A tryptophan set on a strand, with arginine-rich, proline-bearing loops nearby, marked this site on the archaeal signal recognition particle 19 kDa protein. The binder was an 89-residue miniprotein. All structures and binding effects described here came from computation, and none was measured.

Target sequence: MVSKKDKKIVLWLDYFDINNPRPVRRISKKLAVHSPKMEKLEEAAKSLGLNPIPEEGRYPHYWYKKTGRVLVDKKIKKTALIRQIAEKMRSD

Starting binder: SKELEREFEIDFEFIEDFVNGVVESDDPEYNSDKNKQILLKMIKSSLFYVFKNASRKIIKKYIRRYRFLAKKLGSKFLKEFDDFVKSLQ

Predicted structure:
């Protein structure tokens, strides 16, 4: 019983912003970055082989205009994936 | 309108993701009541936007959906959510 649809997960750009409150910034401040950009998130996901699909125009009304999300392959647990992506975004 | 309904759904997906992250975690700093309170404030703000801009049918839809998220945060947050909804009606 394998579902093809279970291979993608959503990663919000907001996870990685050092200035976001903790429940939105899903990683520690040590791993977070200043003013993350969608292109950097997509590049990090590509370098990890996650086949990202960016979804622009996703602007929650109560948040700043600069947000977005990518759909990526779920190769490992989401928490570990978020950490690996944050490390990639920081190395640039 | 259709644009507003997309905004409501995007807001819900955004908040749902963070609620699930917090409630699924066993990290006491991350799943703390302080952080759950932040998420409840986000729920209230987004639902208020729906109340101001949507039909009764759509408002009922998002009351139910956001209540589910508040329930996942815990009983005291659900009570605060229910009190908030009463204050809007």
């Amino acid at each position: 019983m394998v579902s093809k649809k279970d291979k993608k997960i959503v990663l919000w750009l907001d996870y990685f912003d050092i200035n976001n409150p903790r429940p939105v910034r899903r990683i520690s401040k040590k791993l977070a970055v200043h003013s993350p950009k969608m292109e950097k998130l997509e590049e990090a996901a590509k370098s990890l082989g996650l086949n990202p699909i960016p979804e622009e125009g996703r602007y929650p009304h109560y948040w700043y205009k600069k947000t977005g999300r990518v759909l990526v392959d779920k190769k490992i647990k989401k928490t570990a994936l978020i950490r690996q992506i944050a490390e990639k975004m920081r190395s640039d | 309108s259709k644009e507003l309904e997309r905004e409501f759904e995007i807001d819900f997906e955004f908040i749902e993701d963070f609620v699930n992250g917090v409630v699924e975690s066993d990290d006491p700093e991350y799943n703390s009541d302080k952080n759950k309170q932040i998420l409840l404030k986000m729920i209230k703000s987004s639902l208020f936007y729906v109340f101001k801009n949507a039909s009764r049918k759509i408002i009922k839809k998002y009351i139910r959906r956001y209540r589910f998220l508040a329930k996942k945060l815990g009983s005291k947050f659900l009570k605060e959510f229910d009190d908030f909804v009463k204050s809007l009606q």

The binder's first helix lay against target W12 and Y15 and the target loop around P60. A connecting loop and the second helix met the target loop around P23, and that helix also reached target H61 and Y62. Every change was made to the binder, and each variant was built on and compared with the incumbent, the best design up to that point.

## Variant 1: I10D

With I10D, predicted affinity came out about level. In the first helix, I10 had packed against target R58 and P60, whereas aspartate kept only R58. A negative charge beside arginine may have offset the lost hydrophobic contact, although no salt bridge appeared. The starting design remained the incumbent.

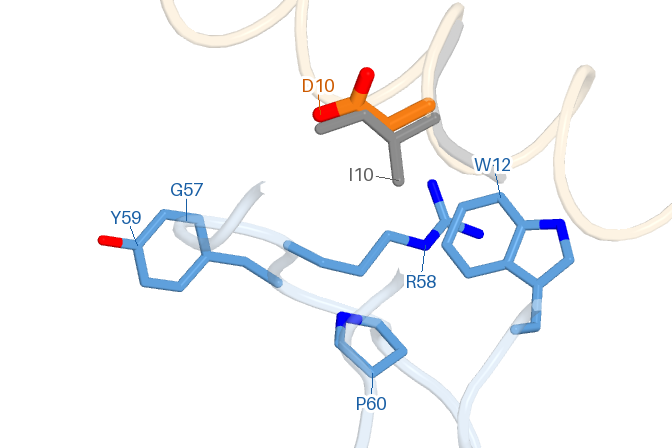
I10D beside target R58, Y59 and P60, with the old side chain gray, the new one orange and target residues blue. These views use one predicted model apiece and draw its polar contacts as dashes; the text follows the consensus of the predictions, so the two can differ.

## Variant 2: D17V, G21D, D27W

Together, D17V, G21D and D27W were predicted to weaken binding severely, and the complex could not be modelled reliably. First-helix D17 had packed on target W12 and Y15, hydrogen-bonded to Y15 and formed salt bridges with target R26 and K78. Binder G21 and D27 only grazed the target. Valine cannot make those polar bonds, so D17V was the likeliest cause, though it was not tested alone.

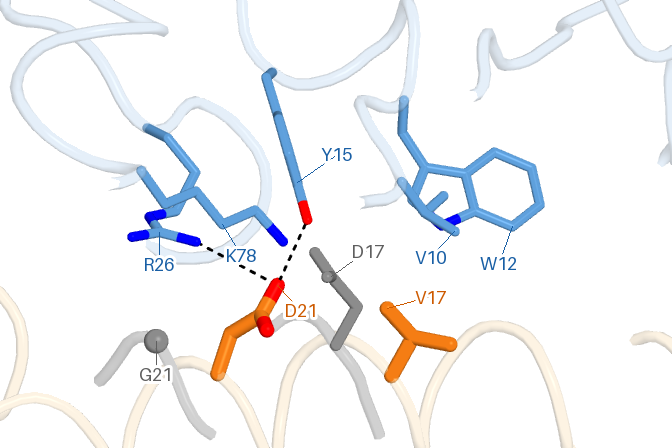
D17V and G21D near target W12, Y15, R26 and K78.

## Variant 3: I10H, Y30I, L39M

The binder bearing I10H, Y30I and L39M was expected to hold the target far less well than the incumbent. Besides I10, this variant altered Y30 in the binder's loop and L39 in its second helix, both of which had rested on target P23. No trustworthy pose emerged, and the loss could not be divided among the changes.

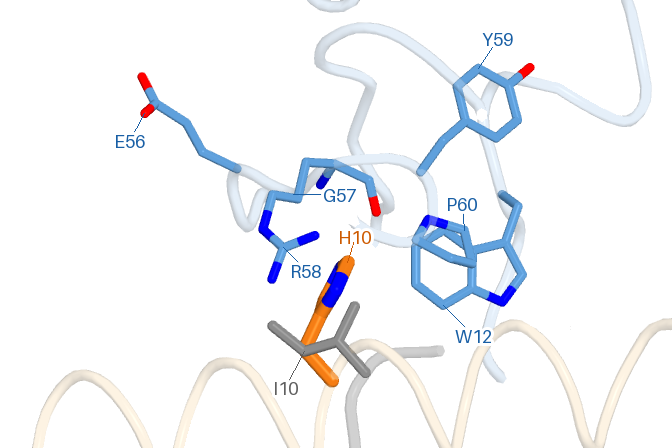
I10H near target W12, R58, Y59 and P60.

## Variant 4: F18W

In the model, F18W left the binder much worse at binding, with no dependable placement. F18 had projected from the first helix against target Y15, P23, V24 and R26. Tryptophan is also aromatic and largely hydrophobic, so the probable difficulty was its larger ring system in a confined space.

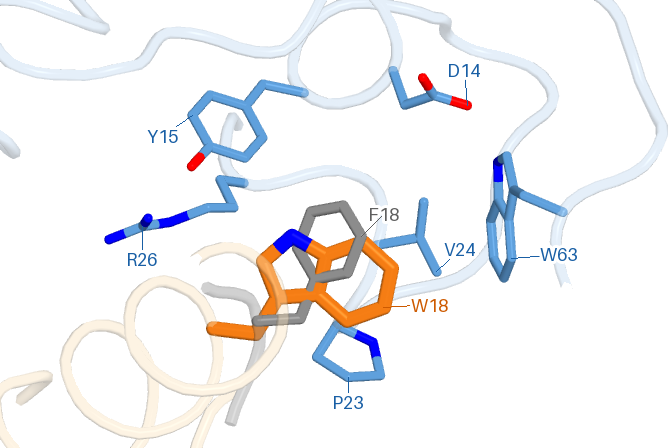
F18W among target Y15, P23, V24 and R26.

## Variant 5: I10H, D11T, N35I

In silico, I10H, D11T and N35I lowered affinity. First-helix D11 had packed along target P60, H61 and Y62 and hydrogen-bonded to H61, while second-helix N35 lay against target R22 and P23. Both target loops were therefore affected at once, and the uncertain pose did not reveal which mattered.

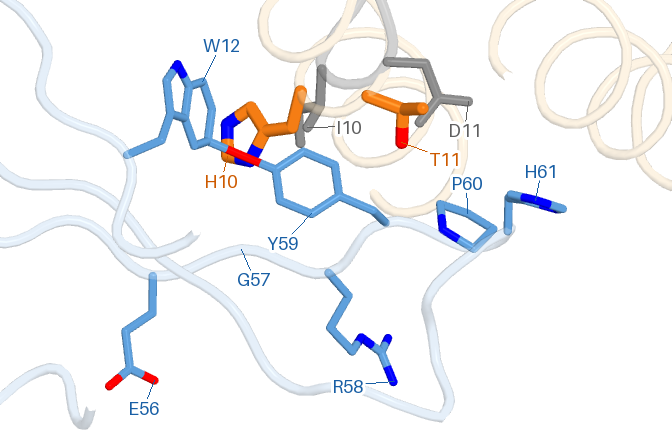
D11T and I10H along target R58, Y59, P60 and H61.

## Variant 6: Y30I

For Y30I alone, predicted affinity went down and the pose was unresolved. The tyrosine had packed on target R22 and P23 and hydrogen-bonded to target R26. Isoleucine offers neither a flat ring nor a hydroxyl, which plausibly explained the loss. The drop was smaller than in variant 3, suggesting that I10H, L39M or both had added to the cost there.

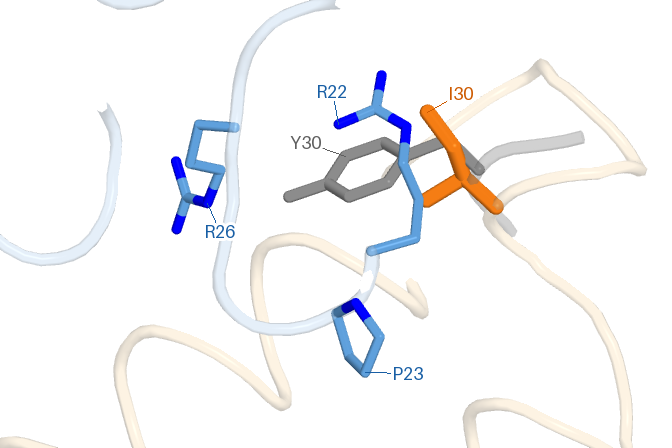
Y30I beside target R22, P23 and R26.

## Variant 7: I10R, E13D, D17N

The combination of I10R, E13D and D17N was predicted to weaken binding sharply. No reliable structure showed why, but each change could have hurt the charge match along the first helix. Binder position 10 became positive near target R58, E13 was shortened where it had formed a salt bridge with target R69, and D17 lost the charge that paired with target R26 and K78.

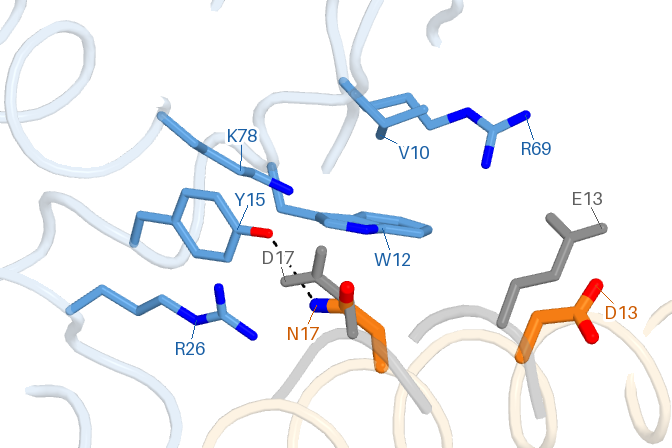
D17N and E13D near target Y15, R26, R69 and K78.

## Variant 8: E7Q, E13Q, Y30E

A binder carrying E7Q, E13Q and Y30E was expected to bind less well than the incumbent, and its position on the target was uncertain. First-helix E7 had only brushed target H61. The stronger suspects were neutralizing E13 opposite target R69 and removing the Y30 ring from target R22 and P23, though neither was isolated here.

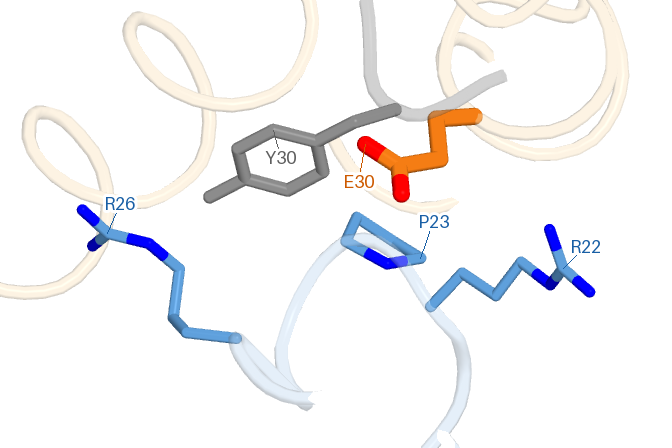
Y30E beside target R22, P23 and R26.

## Variant 9: D27L, L39Q, Y49N

As modelled, D27L, L39Q and Y49N made the binder worse at engaging the target. Loop residue D27 had scarcely reached target R22, but second-helix L39 and Y49 had packed on target P23 and H61, respectively. Polar amides may have covered those rings poorly, although no credible pose was available to check. The starting design was still the incumbent.

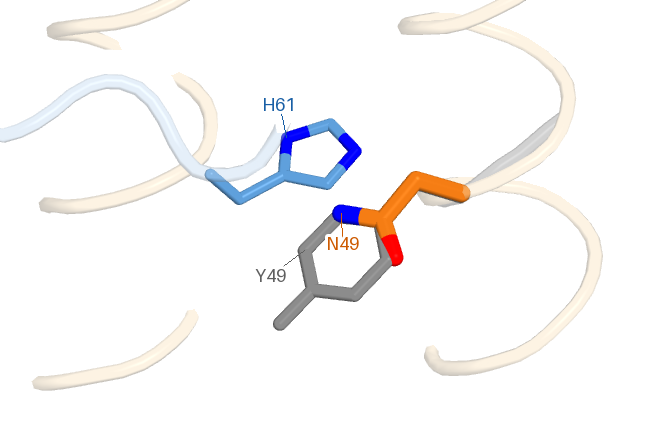
Y49N near target H61, with the variant laid onto the earlier design's pose.

## Variant 10: D11N, G21A, I43M

In silico, D11N, G21A and I43M raised affinity. N11 gave up the aspartate's hydrogen bonds to target H61 and packed on target Y59 and P60. A21 still only skimmed target R26, and M43, in the second helix, made no consistent contact.

Elsewhere, binder I10 moved from target R58 and P60 onto target W12, and binder R6 left the like-charged target R58. Binder F14 gained target Y59, and Y30 hydrogen-bonded to the backbone of target P23. This reseating may have helped, as may alanine's greater helix preference over glycine, but no single change could be credited. All three were carried forward in the new incumbent.

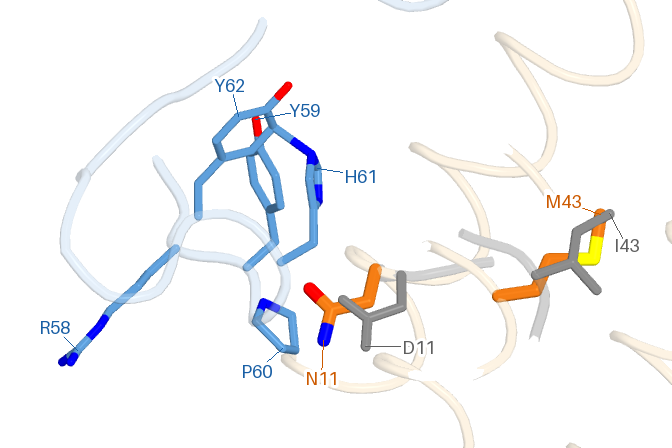
D11N and I43M, with target Y59, P60, H61 and Y62.

## Variant 11: E13W

Predicted affinity fell with E13W. The glutamate's salt bridge to R69, on a target strand, gave way to a glancing contact, and binder N11 lost target Y59. Charge pairing seemed more useful here than aromatic bulk, consistent with the losses in variants that included the shorter E13D or the neutral E13Q.

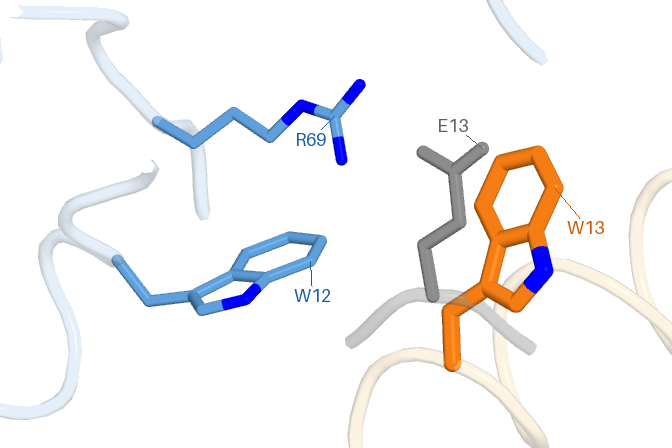
E13W beside target W12 and R69.

## Variant 12: F18L

F18L was predicted to strengthen binding. Leucine kept the packing on target V24 and R26 but let go of target Y15, and the pose shifted. Binder F14 gained target V24, both F14 and N11 left target Y59, and binder Y30 lost its bond to the target P23 backbone. Given the result for tryptophan, a smaller hydrophobic side chain probably let the helix settle more comfortably. This variant became the incumbent.

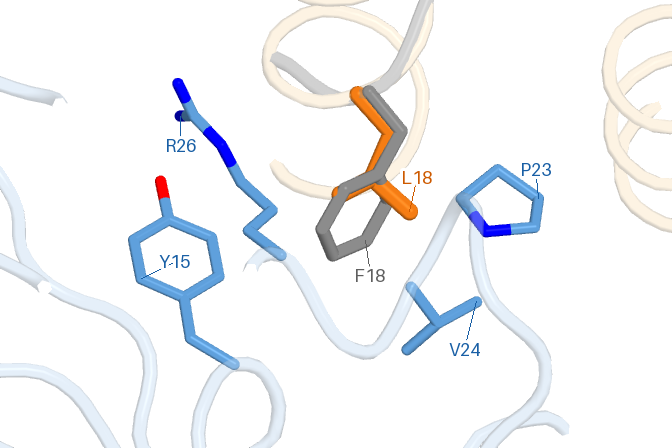
F18L among target Y15, P23, V24 and R26.

## Variant 13: S46T

The binder bearing S46T was expected to hold the target about as well as the incumbent. Serine at this second-helix position had no lasting contact, and threonine just reached target Y62. The extra methyl group apparently added too little to matter, and the change was not kept.

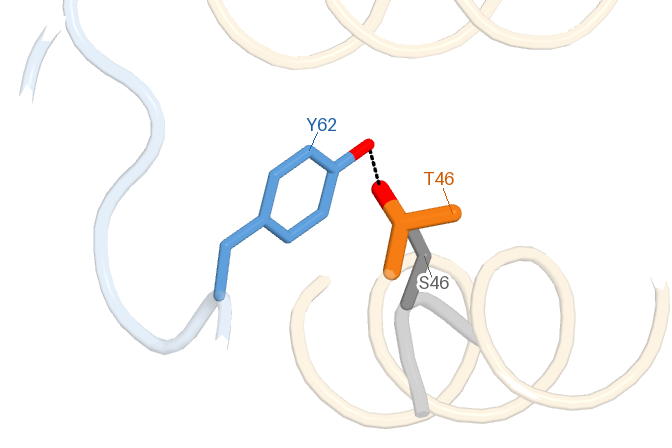
S46T near target Y62.

## Variant 14: A21F

In the model, A21F left binding essentially unchanged. Phenylalanine packed on target R26, which alanine had only grazed, and binder Y30 gained a hydrogen bond to target R22. However, binder F14 lost target V24 and binder N35 lost target R22. The gains and losses may have cancelled, and alanine stayed.

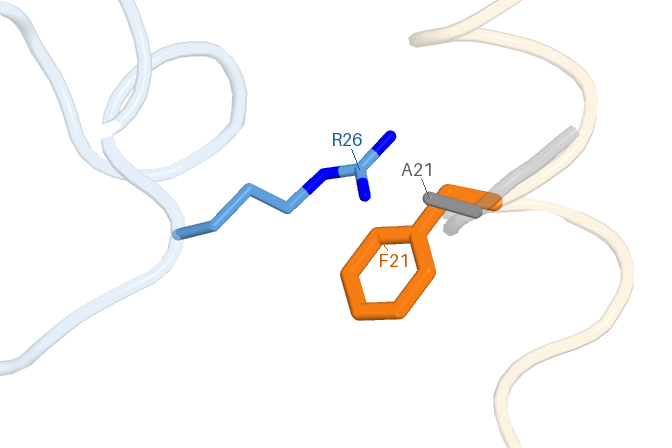
A21F beside target R26.

## Variant 15: I38R

In silico, I38R increased affinity. The second-helix arginine retained isoleucine's packing on target P21 and P23 and added a hydrogen bond to the backbone of target R22. Binder V22 and Y30 gained packing on target P23, and Y30 recovered its backbone bond there, although binder F14 lost target V24.

Arginine's long stem can lie against prolines while its tip donates a hydrogen bond to a carbonyl, which probably explained why a positive residue suited this basic loop. The variant took over as incumbent.

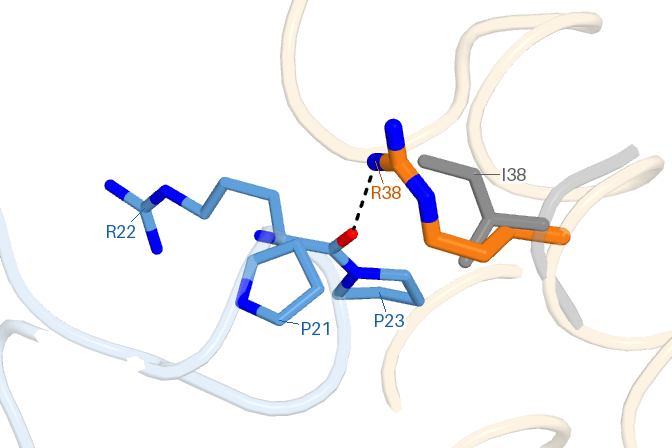
I38R against target P21, R22 and P23.

## Variant 16: I10A

With I10A, predicted affinity dropped. Isoleucine had packed on target W12, whereas alanine only brushed W12, R58, Y59 and P60. Binder N11 and F14 gained contacts with target H61 and P60, respectively, but the second helix loosened: R38 lost target P21, M42 lost target W63, and S45 lost its backbone hydrogen bond to target Y62. Position 10 seemed to need bulk once it faced W12, a contact it had lacked when I10D was tolerated.

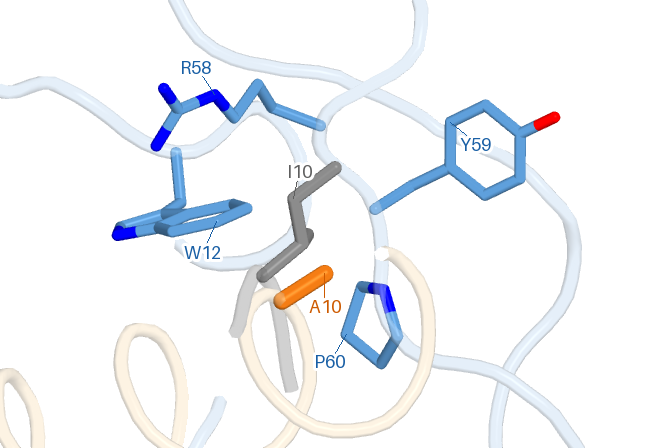
I10A near target W12, R58, Y59 and P60.

## Variant 17: R6F, I15K, V22K

Combined, R6F, I15K and V22K were predicted to weaken binding greatly, leaving no convincing pose. In the first helix, R6 had sat near the like-charged target R69, I15 had no stable target contact, and V22 had packed on target P23. The new lysines may have been repelled by the basic target or disturbed the binder's own packing, outweighing any relief from removing R6. Their separate effects remained unknown.

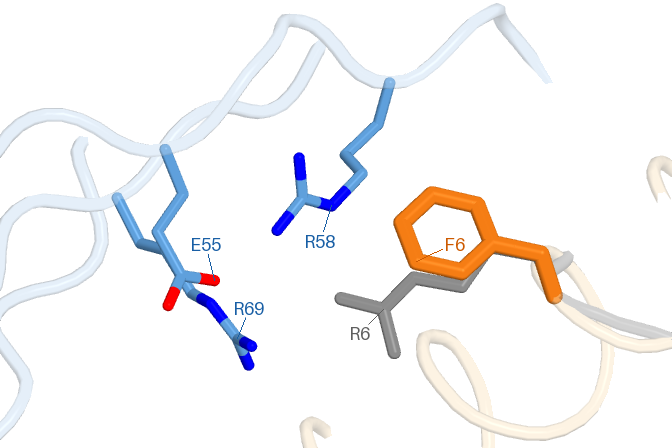
R6F near target E55, R58 and R69, with the variant laid onto the earlier design's pose.

## The resulting design

Variant 15 was the best design overall. It carried D11N, F18L, G21A, I38R and I43M, had a confidently modelled interface, and was predicted to bind far better than the starting design.

Final binder: SKELEREFEINFEFIEDLVNAVVESDDPEYNSDKNKQRLLKMMKSSLFYVFKNASRKIIKKYIRRYRFLAKKLGSKFLKEFDDFVKSLQ

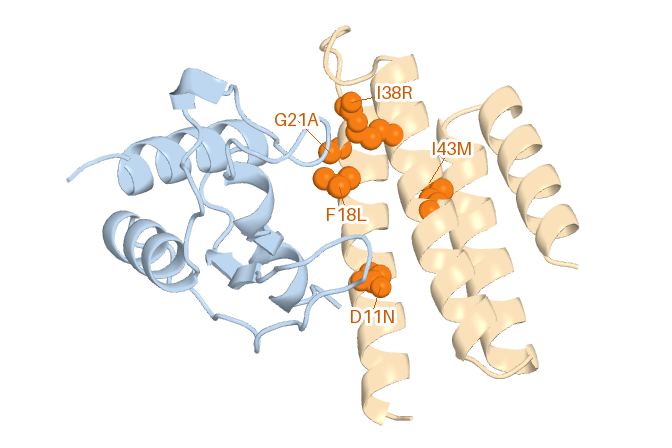
The final complex, with the target pale blue, the binder pale orange and side chains that differ from the start as orange spheres.

## What the predictions favored

Around target W12, the predictions favored hydrophobic packing flanked by acids. Binder I10 and F14 covered the tryptophan, E13 paired with target R69, and D17 bonded to target Y15 and K78. Evidence for keeping I10 and E13 came from single changes, while that for D17 came only from combinations. Against target V24, binder position 18 did best with a modest hydrophobic side chain: leucine over phenylalanine, and phenylalanine far over tryptophan.

Target P23 formed the other centre, surrounded by binder V22, Y30, N35, R38 and L39. The preferred residues at positions 30 and 38, tyrosine and arginine, both packed on this loop and hydrogen-bonded to its backbone. Binder M42, S45 and Y49 completed the interface along target H61, Y62 and W63, though none was changed alone.

The predictions argued against tryptophan at binder positions 13 and 18, alanine at 10 and isoleucine at 30, and less directly against removing the charge at 17. Extra bulk at 21 or 46 brought no benefit. Variants that added positive charge to the first helix fared badly, albeit alongside other changes, whereas arginine was favored at position 38, where it could both pack on prolines and reach the target backbone.